# Editing a minibinder against a Streptomyces cytoplasmic protein

The target was a cytoplasmic protein from Streptomyces.

Target sequence: MQTFLPDPDFRRSALLLDRRRLGKQRVEALQVLRGLTVPGYGWRRHPAVRMWSGYEEALVRYGLEVCRVWREQGHQDSCAASLVAGYAAGRPGAAVRDQSALAAAGELPPWLGDEAFHRSHRSALVRKDRETYADVFPGVPDDLPYVWPSSDREGAAA

Starting binder sequence: QIEEDYLELEDEAFVLYEVLEQAGYDEEKLARFIDKLLKKIKKRLKKSDNPKKELKKAIKVLNKLFDFIVDGNAKKFLKKFKKYIR

A model of the two together, with the target as the first chain:
């Protein structure tokens, strides 16, 4: 389970993913949201879930951009509606702001833009499919371990 | 190690169930097929001298299933992969 972010911009990250990775990323974003919001969800302790703690709106925006790029490629998607519904369950009527508005409000995770983090994700994509990603990420080794950042809001009262 | 491999496998399977629902196929029939496929894969992992290599093969099969579902060829998928669950 991962939220692939080869770039700090959510839409640019989605545009960099191959079709299989992009299609799966919609579902994994929804799994991360459920890990944050559904009591007893089996993946809630996963580092990919915990790094988004307290940043549920940003995670939903990430997932919405992934779903948008998927639809732009001619595919059907129901994950976008599920993401919004999962976020709105405790926040009736709340809109999900775009990434620039979240940045202006201080509502993006502090690890977003950390080069070591994003480079570890580029490395993992090259490792998963060198034929696809080696030319997309020139000079990126295929053996960097994932960076699993902490959330500064983990453990905050919900 | 093997517990982590099973969790990765089940994560990939959950992705496939969601993709089936979005594609509008008969979710019950295809879901039962995926359940049988996962049972077969887990059995092969238990018997394997190299479970990491066996997991890699299994993910390739699940990736092909993803392609067939997204491309609208799920009926051909059932034919092609029937032998994998025997």
């Amino acid at each position: 389970m991962q939220t692939f972010l080869p770039d700090p911009d959510f839409r640019r990250s989605a545009l960099l993913l191959d079709r299989r990775r992009l299609g799966k990323q919609r579902v994994e974003a929804l799994q991360v949201l459920r890990g944050l919001t559904v009591p007893g969800y089996g993946w809630r302790r996963h580092p990919a879930v915990r790094m988004w703690s307290g940043y549920e709106e940003a995670l939903v925006r990430y997932g919405l951009e992934v779903c948008r790029v998927w639809r732009e490629q001619g595919h059907q998607d129901s994950c976008a509606a599920s993401l919004v519904a999962g976020y709105a369950a405790g926040r009736p009527g709340a809109a999900v702001r775009d990434q620039s508005a979240l940045a202006a409000a201080g509502e993006l995770p502090p690890w977003l833009g950390d080069e070591a983090f994003h480079r570890s994700h580029r490395s993992a994509l090259v490792r998963k499919d060198r034929e696809t990603y080696a030319d997309v990420f020139p000079g990126v080794p295929d053996d960097l371990p994932y960076v699993w950042p902490s959330s500064d809001r983990e453990g905050a009262a919900a | 190690q093997i517990e982590e491999d099973y969790l990765e496998l089940e994560d990939e399977a959950f992705v496939l169930y969601e993709v089936l629902e979005q594609a509008g196929y008969d979710e019950e029939k295809l879901a039962r097929f995926i359940d049988k496929l996962l049972k077969k894969i887990k059995k092969r992992l238990k018997k394997s001298d190299n479970p990491k290599k066996e997991l890699k093969k299994a993910i390739k099969v699940l990736n092909k299933l993803f392609d067939f579902i997204v491309d609208g060829n799920a009926k051909k998928f059932l034919k092609k992969f029937k032998k994998y669950i025997r």

All structures and binding effects described here were predicted by computation, not measured in a laboratory.

## Helix 3 and the target's basic patch

In trial 1, following Leu7→Phe + Phe66→His, the binder was predicted to bind more weakly than the starting design. Binder Phe66, on helix 3, had rested against target Arg20, Gly23, Lys24 and Trp70, whereas binder Leu7, on helix 1, had no lasting contact. Histidine is more polar and may have suited that surface less well, but the variant could not be placed reliably on the target.

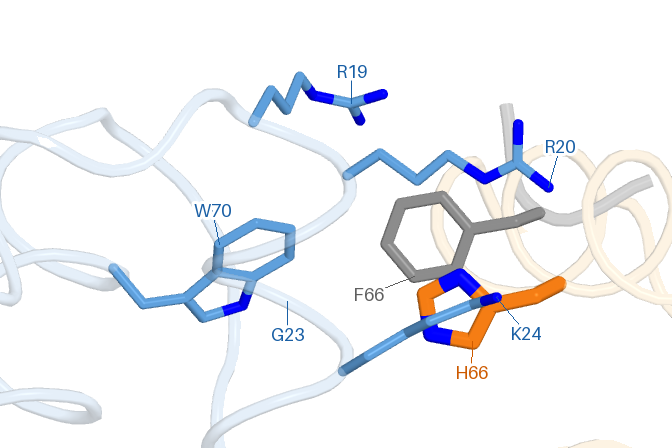
Phe66→His beside target Arg20, Gly23, Lys24 and Trp70, with the old side chain gray, the new one orange and target residues blue. In every panel, a dashed line is a polar contact in that particular model; the text goes by what most predictions agree on, which may be fewer bonds.

Trial 2, Leu7→Val + Phe14→Glu + Phe66→Asp, showed a predicted loss in affinity. Its binding position was uncertain. Carboxylates replaced both the ring at binder position 66 and that of binder Phe14, which had lain against target Gln31. Negative charge near the target's basic residues apparently could not make up for the lost packing.

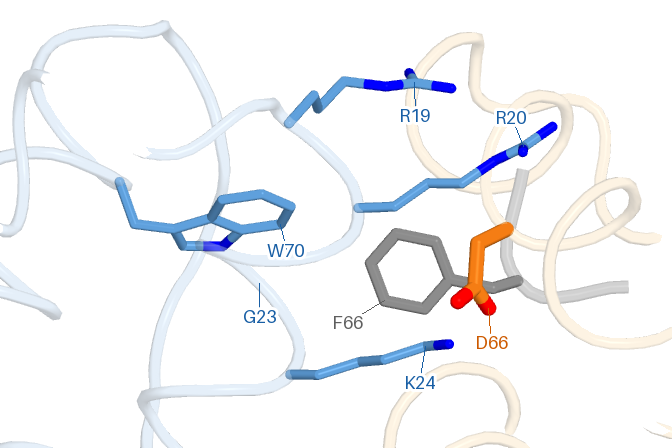
Phe66→Asp, overlaid on the earlier pose, near target Arg20, Gly23, Lys24 and Trp70.

Prediction placed trial 3, Leu7→Asn + Asp67→Ser, below the starting design, which remained the current lead. Binder Asp67 had formed salt bridges with target Arg19 and Arg20. A neutral serine cannot do so, which may explain the loss, although no dependable model of the new complex emerged.

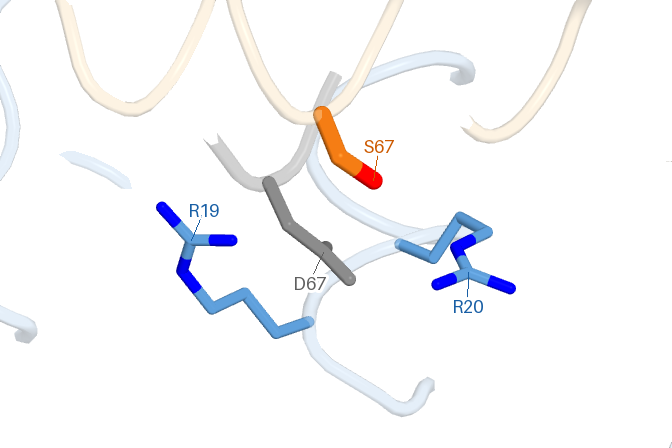
Asp67→Ser with target Arg19 and Arg20.

## Helix 1, the target's loops and the helix 3 face

In trial 4, following Phe14→Tyr + Gln22→Glu, the binder was predicted to bind far more strongly. Binder Gln22 had only grazed target Ser78 and Cys79. The glutamate formed a salt bridge with target Arg26, packed along target Gln76, Asp77 and Ser78, and hydrogen-bonded with Gln76 and Ser78, despite the like charge of Asp77.

Binder Tyr14 kept the packing against target Gln31, reached target Val27 and, now carrying a hydroxyl, hydrogen-bonded to target Arg34 and Tyr41. Either edit could have contributed, and both passed into the current lead.

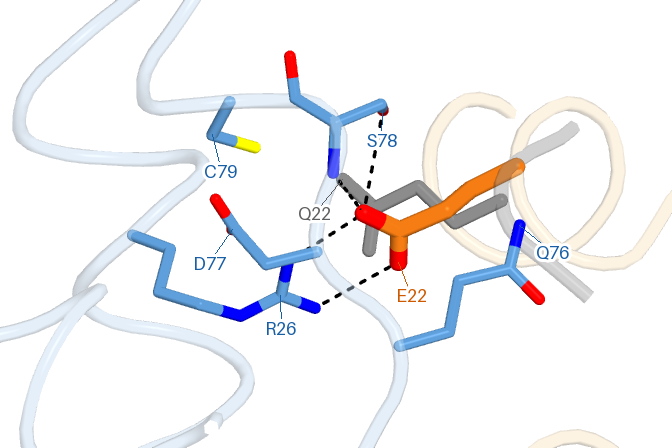
Gln22→Glu among target Arg26, Gln76, Asp77, Ser78 and Cys79.

Trial 5, Leu7→Ala + Phe66→Trp + Asp71→Trp, showed a large loss in computed affinity. It yielded no trustworthy bound structure. Tryptophan could not preserve the salt bridge from binder Asp71 to target Arg19, and it may have been too bulky for the site that binder Phe66 had occupied.

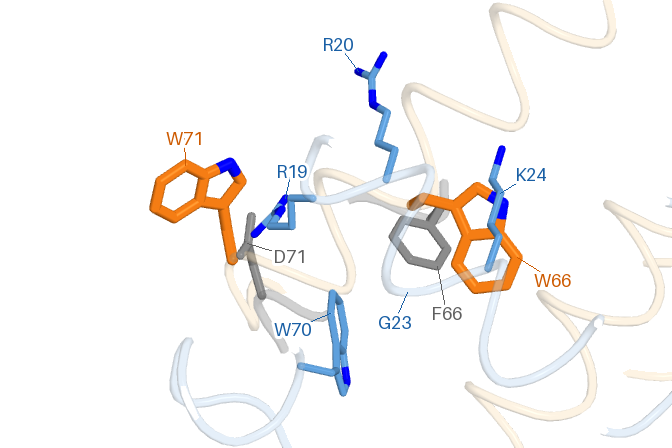
Phe66→Trp + Asp71→Trp, overlaid on the earlier pose, near target Arg19, Arg20, Lys24 and Trp70.

Prediction placed trial 6, Leu7→Phe + Asp11→Glu, about level with the current lead. Binder Asp11 had touched target Met1 and hydrogen-bonded to target Gln31, close to the like charge of target Glu28. The longer glutamate instead bonded to the backbone of target Met1 and packed against that residue and target Trp43, apparently an even exchange. Binder Phe7 found no stable partner, and neither edit was kept.

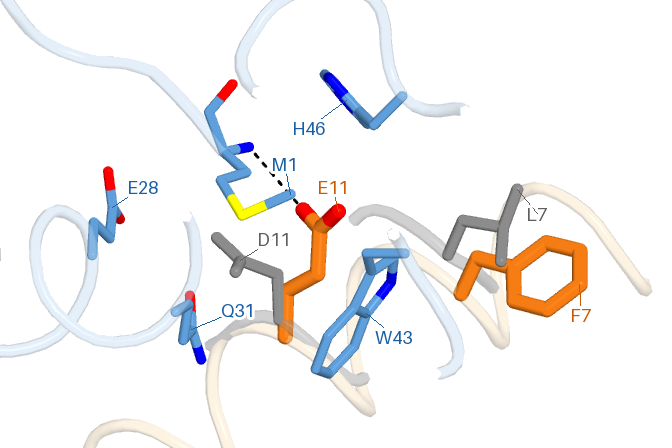
Asp11→Glu + Leu7→Phe with target Met1, Glu28, Gln31 and Trp43.

In trial 7, following Glu22→Gln + Ala23→Lys + Phe66→Tyr, the binder was predicted to bind far more weakly. Binder Gln22 lost the glutamate's hydrogen bonds and its salt bridge to target Arg26. Because the two side chains are nearly the same shape, this suggested that charge mattered. However, binder Tyr66 also gave up contact with target Trp70 while gaining a hydrogen bond to the backbone of target Lys24, so the cause was not isolated. Binder Lys23 made no sustained contact.

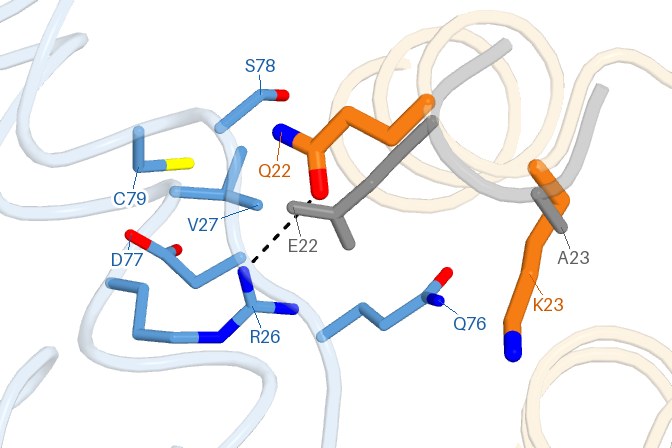
Glu22→Gln + Ala23→Lys near target Arg26, Gln76, Asp77 and Ser78.

## The surface around target Lys24 and Trp70

Trial 8, Asn63→Lys + Phe66→Ala, showed a large predicted loss in affinity. Binder Asn63 had packed against target Arg20 and hydrogen-bonded to target Lys24. Lysine probably brought repulsion into this positive patch, while alanine removed the neighboring aromatic ring. The variant's own contacts could not be established.

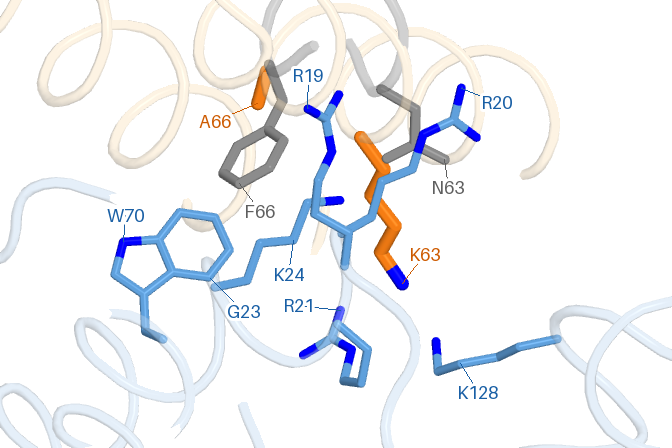
Asn63→Lys + Phe66→Ala, overlaid on the earlier pose, near target Arg20, Gly23, Lys24 and Trp70.

Prediction placed trial 9, Glu12→Asp + Val70→Phe, above the current lead. Binder Val70 had packed against target Trp70, and the phenylalanine extended that packing to target Arg19, Arg20, Gly23 and Lys24. Glycine leaves room on a helix surface, and the hydrocarbon stems of arginine and lysine can cradle a ring, so better filling was a plausible cause.

The shorter binder Asp12 retained the salt bridge to target Lys24. Elsewhere, binder Glu8 gained one with target Lys128, while binder Tyr14 lost its contacts with target Gln31 and Tyr41. Both edits were carried forward, their separate shares unknown.

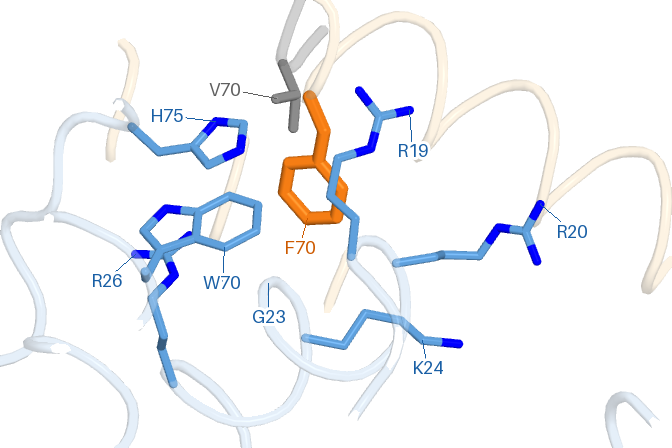
Val70→Phe beside target Arg19, Arg20, Gly23, Lys24 and Trp70.

In trial 10, following Val15→Ile + Glu22→Thr + Phe70→Ser, the binder was expected to bind far more weakly. Binder Ile15 touched target Lys24, Val27 and Glu28, as valine had. Binder Thr22 still hydrogen-bonded to target Ser78 but lacked the salt bridge to target Arg26, and binder Ser70 reached only target Trp70. Those losses seemed the likelier causes.

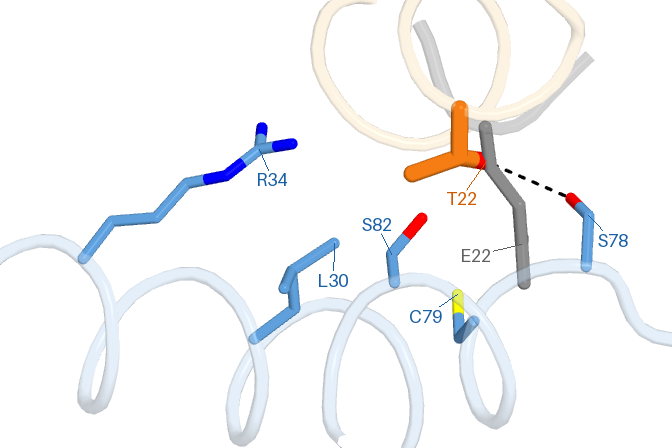
Glu22→Thr, with the old binder overlaid on the new pose, near target Leu30, Arg34, Ser78 and Cys79.

## Helix 1 around target Val27, and its surroundings

Trial 11, Glu18→Phe + Ala23→Arg, showed a large loss in modelled affinity. Binder Glu18 had packed against target Val27 and formed a salt bridge with target Arg34. Phenylalanine kept the former and traded the latter for packing on target Leu30 and Cys79. Binder Arg23 merely brushed target Trp70, His75 and Gln76, where alanine had no regular contact. Either edit might have been responsible.

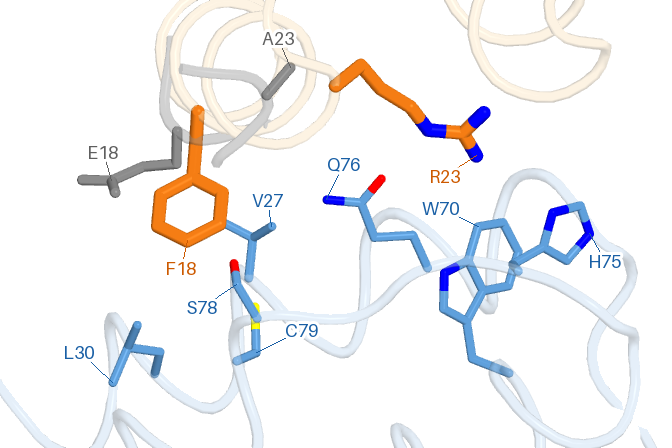
Glu18→Phe + Ala23→Arg with target Val27, Leu30, Trp70, His75, Gln76 and Cys79.

Prediction placed trial 12, Glu22→Phe + Phe70→Leu, far below the current lead. No convincing bound arrangement was found. Phenylalanine at binder position 22 could not reproduce the polar bonds to target Arg26 and Ser78, and leucine may have covered the surface around target Gly23 less well than a flat ring.

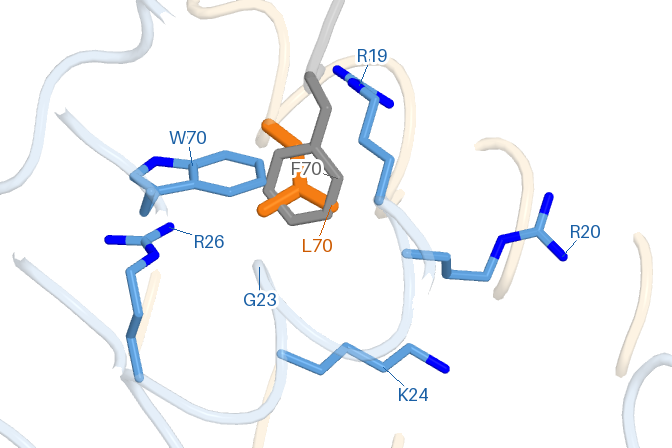
Phe70→Leu near target Arg19, Arg20, Gly23, Lys24 and Trp70.

In trial 13, following Asp11→Ala + Glu18→Asp + Phe66→Val, the binder was predicted to bind far more weakly. Each edit shortened a contacting side chain: binder Asp11 had bonded to target Met1 and Trp43, binder Glu18 had paired with target Arg34, and binder Phe66 had leaned on target Arg20 and Lys24. Lost reach was a reasonable explanation, though the variant's placement was too uncertain to confirm it.

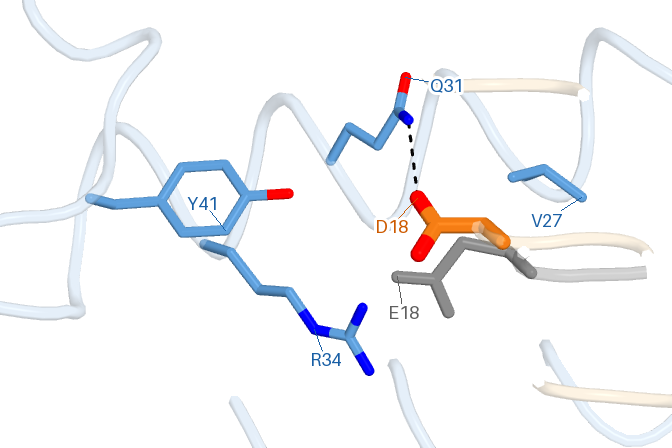
Glu18→Asp with target Val27, Gln31, Arg34 and Tyr41.

Trial 14, Leu7→Phe + Glu18→Phe, showed a predicted loss in affinity. Binder Phe18 retained contact with target Val27 but not the salt bridge to target Arg34. Binder Phe7 again had no lasting contact and had been tolerated in trial 6, so position 18 was the likelier source of the loss in this background.

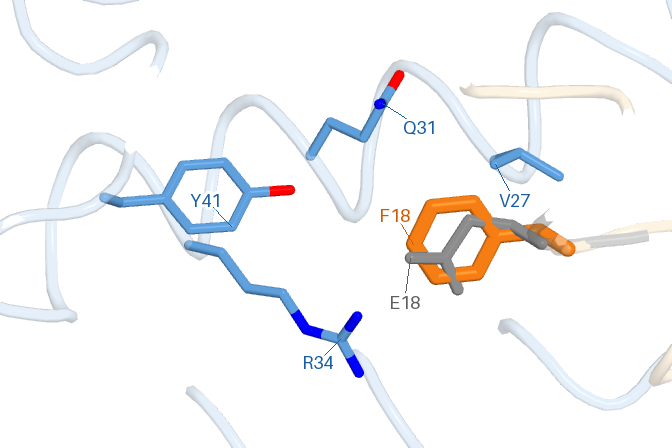
Glu18→Phe beside target Val27, Gln31, Arg34 and Tyr41.

Prediction placed trial 15, Glu10→Leu + Leu30→Ala + Ile69→Val, above the current lead. These binder positions, on helices 1, 2 and 3 respectively, had no persistent target contact before or after. Binder Glu18 gained a hydrogen bond to target Gln31, and binder Phe66 lost its packing against target Arg20. The contacts did not clearly explain the gain. All three edits were carried forward.

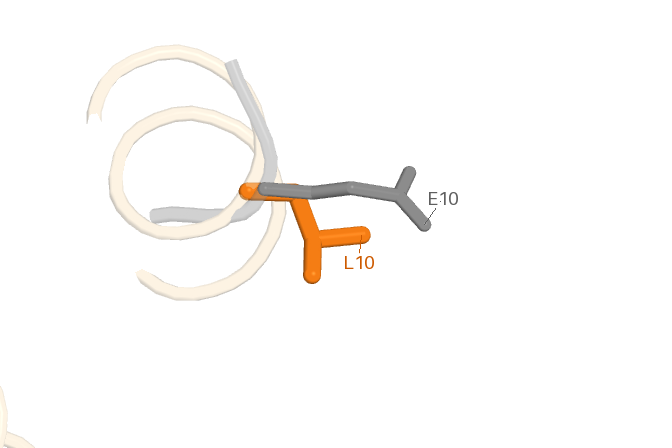
Glu10→Leu, with no target residue near enough to be drawn.

In trial 16, following Leu7→Phe + Glu18→Phe, the binder was predicted to bind about as strongly as the current lead. Binder Phe18 kept target Val27 but lost the bonds to target Gln31 and Arg34, and binder Phe7 remained unengaged. The same pair had been costly in trial 14, and the contacts did not account for the difference. The value of binder Glu18 therefore seemed to depend on the surrounding sequence. Neither edit was kept.

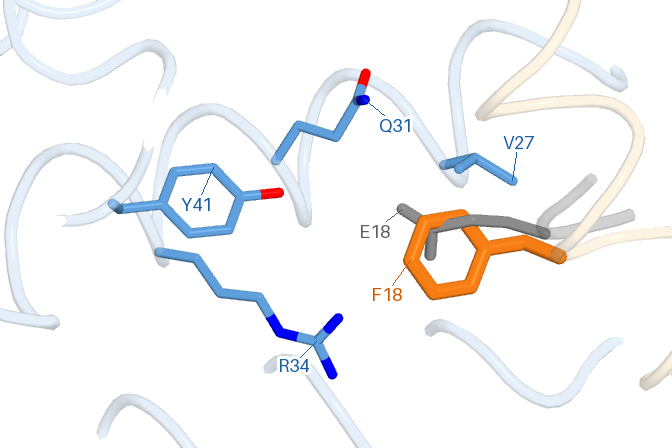
Glu18→Phe with target Val27, Gln31, Arg34 and Tyr41.

## The interface as a whole

The best design by prediction came from trial 15 and stood far above the start. It carried Glu10→Leu + Glu12→Asp + Phe14→Tyr + Gln22→Glu + Leu30→Ala + Ile69→Val + Val70→Phe, and its interface was modelled with confidence.

Final binder sequence: QIEEDYLELLDDAYVLYEVLEEAGYDEEKAARFIDKLLKKIKKRLKKSDNPKKELKKAIKVLNKLFDFVFDGNAKKFLKKFKKYIR

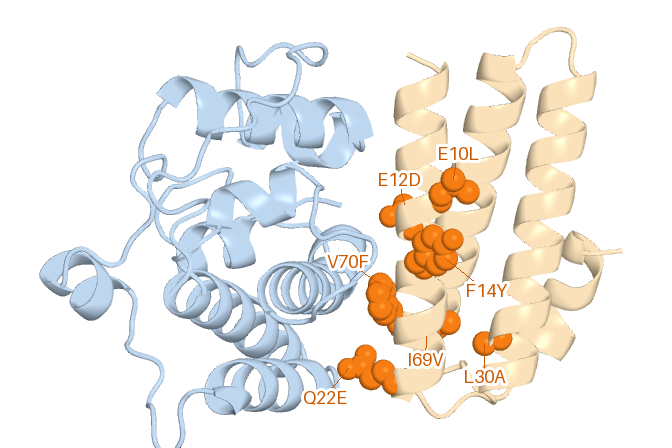
The final complex, with the target pale blue, the binder pale orange and side chains that differ from the start as orange spheres.

The predictions favored acidic binder side chains facing the target's basic ones. On helix 1, binder Glu8, Asp12, Glu18 and Glu22 paired with target Lys128, Lys24, Arg34 and Arg26, respectively, and binder Glu22 also bonded to target Ser78. On helix 3, binder Asp67 paired with target Arg19 and Arg20, and binder Asp71 with target Arg19.

Between these charges, the predictions favored phenylalanine at binder positions 66 and 70, together covering target Arg20, Gly23, Lys24 and Trp70, with the neutral binder Asn63 alongside. Binder Val15 supplied compact packing against target Lys24 and Val27, while binder Asp11 and Tyr14 met target Trp43.

The predictions disfavored every variant that replaced binder Glu22, Phe66 or Phe70, removed the acid at binder position 67 or 71, or put a positive charge at binder position 23 or 63. Because those edits always came with others, they marked changes to avoid without proving the cost of any single one.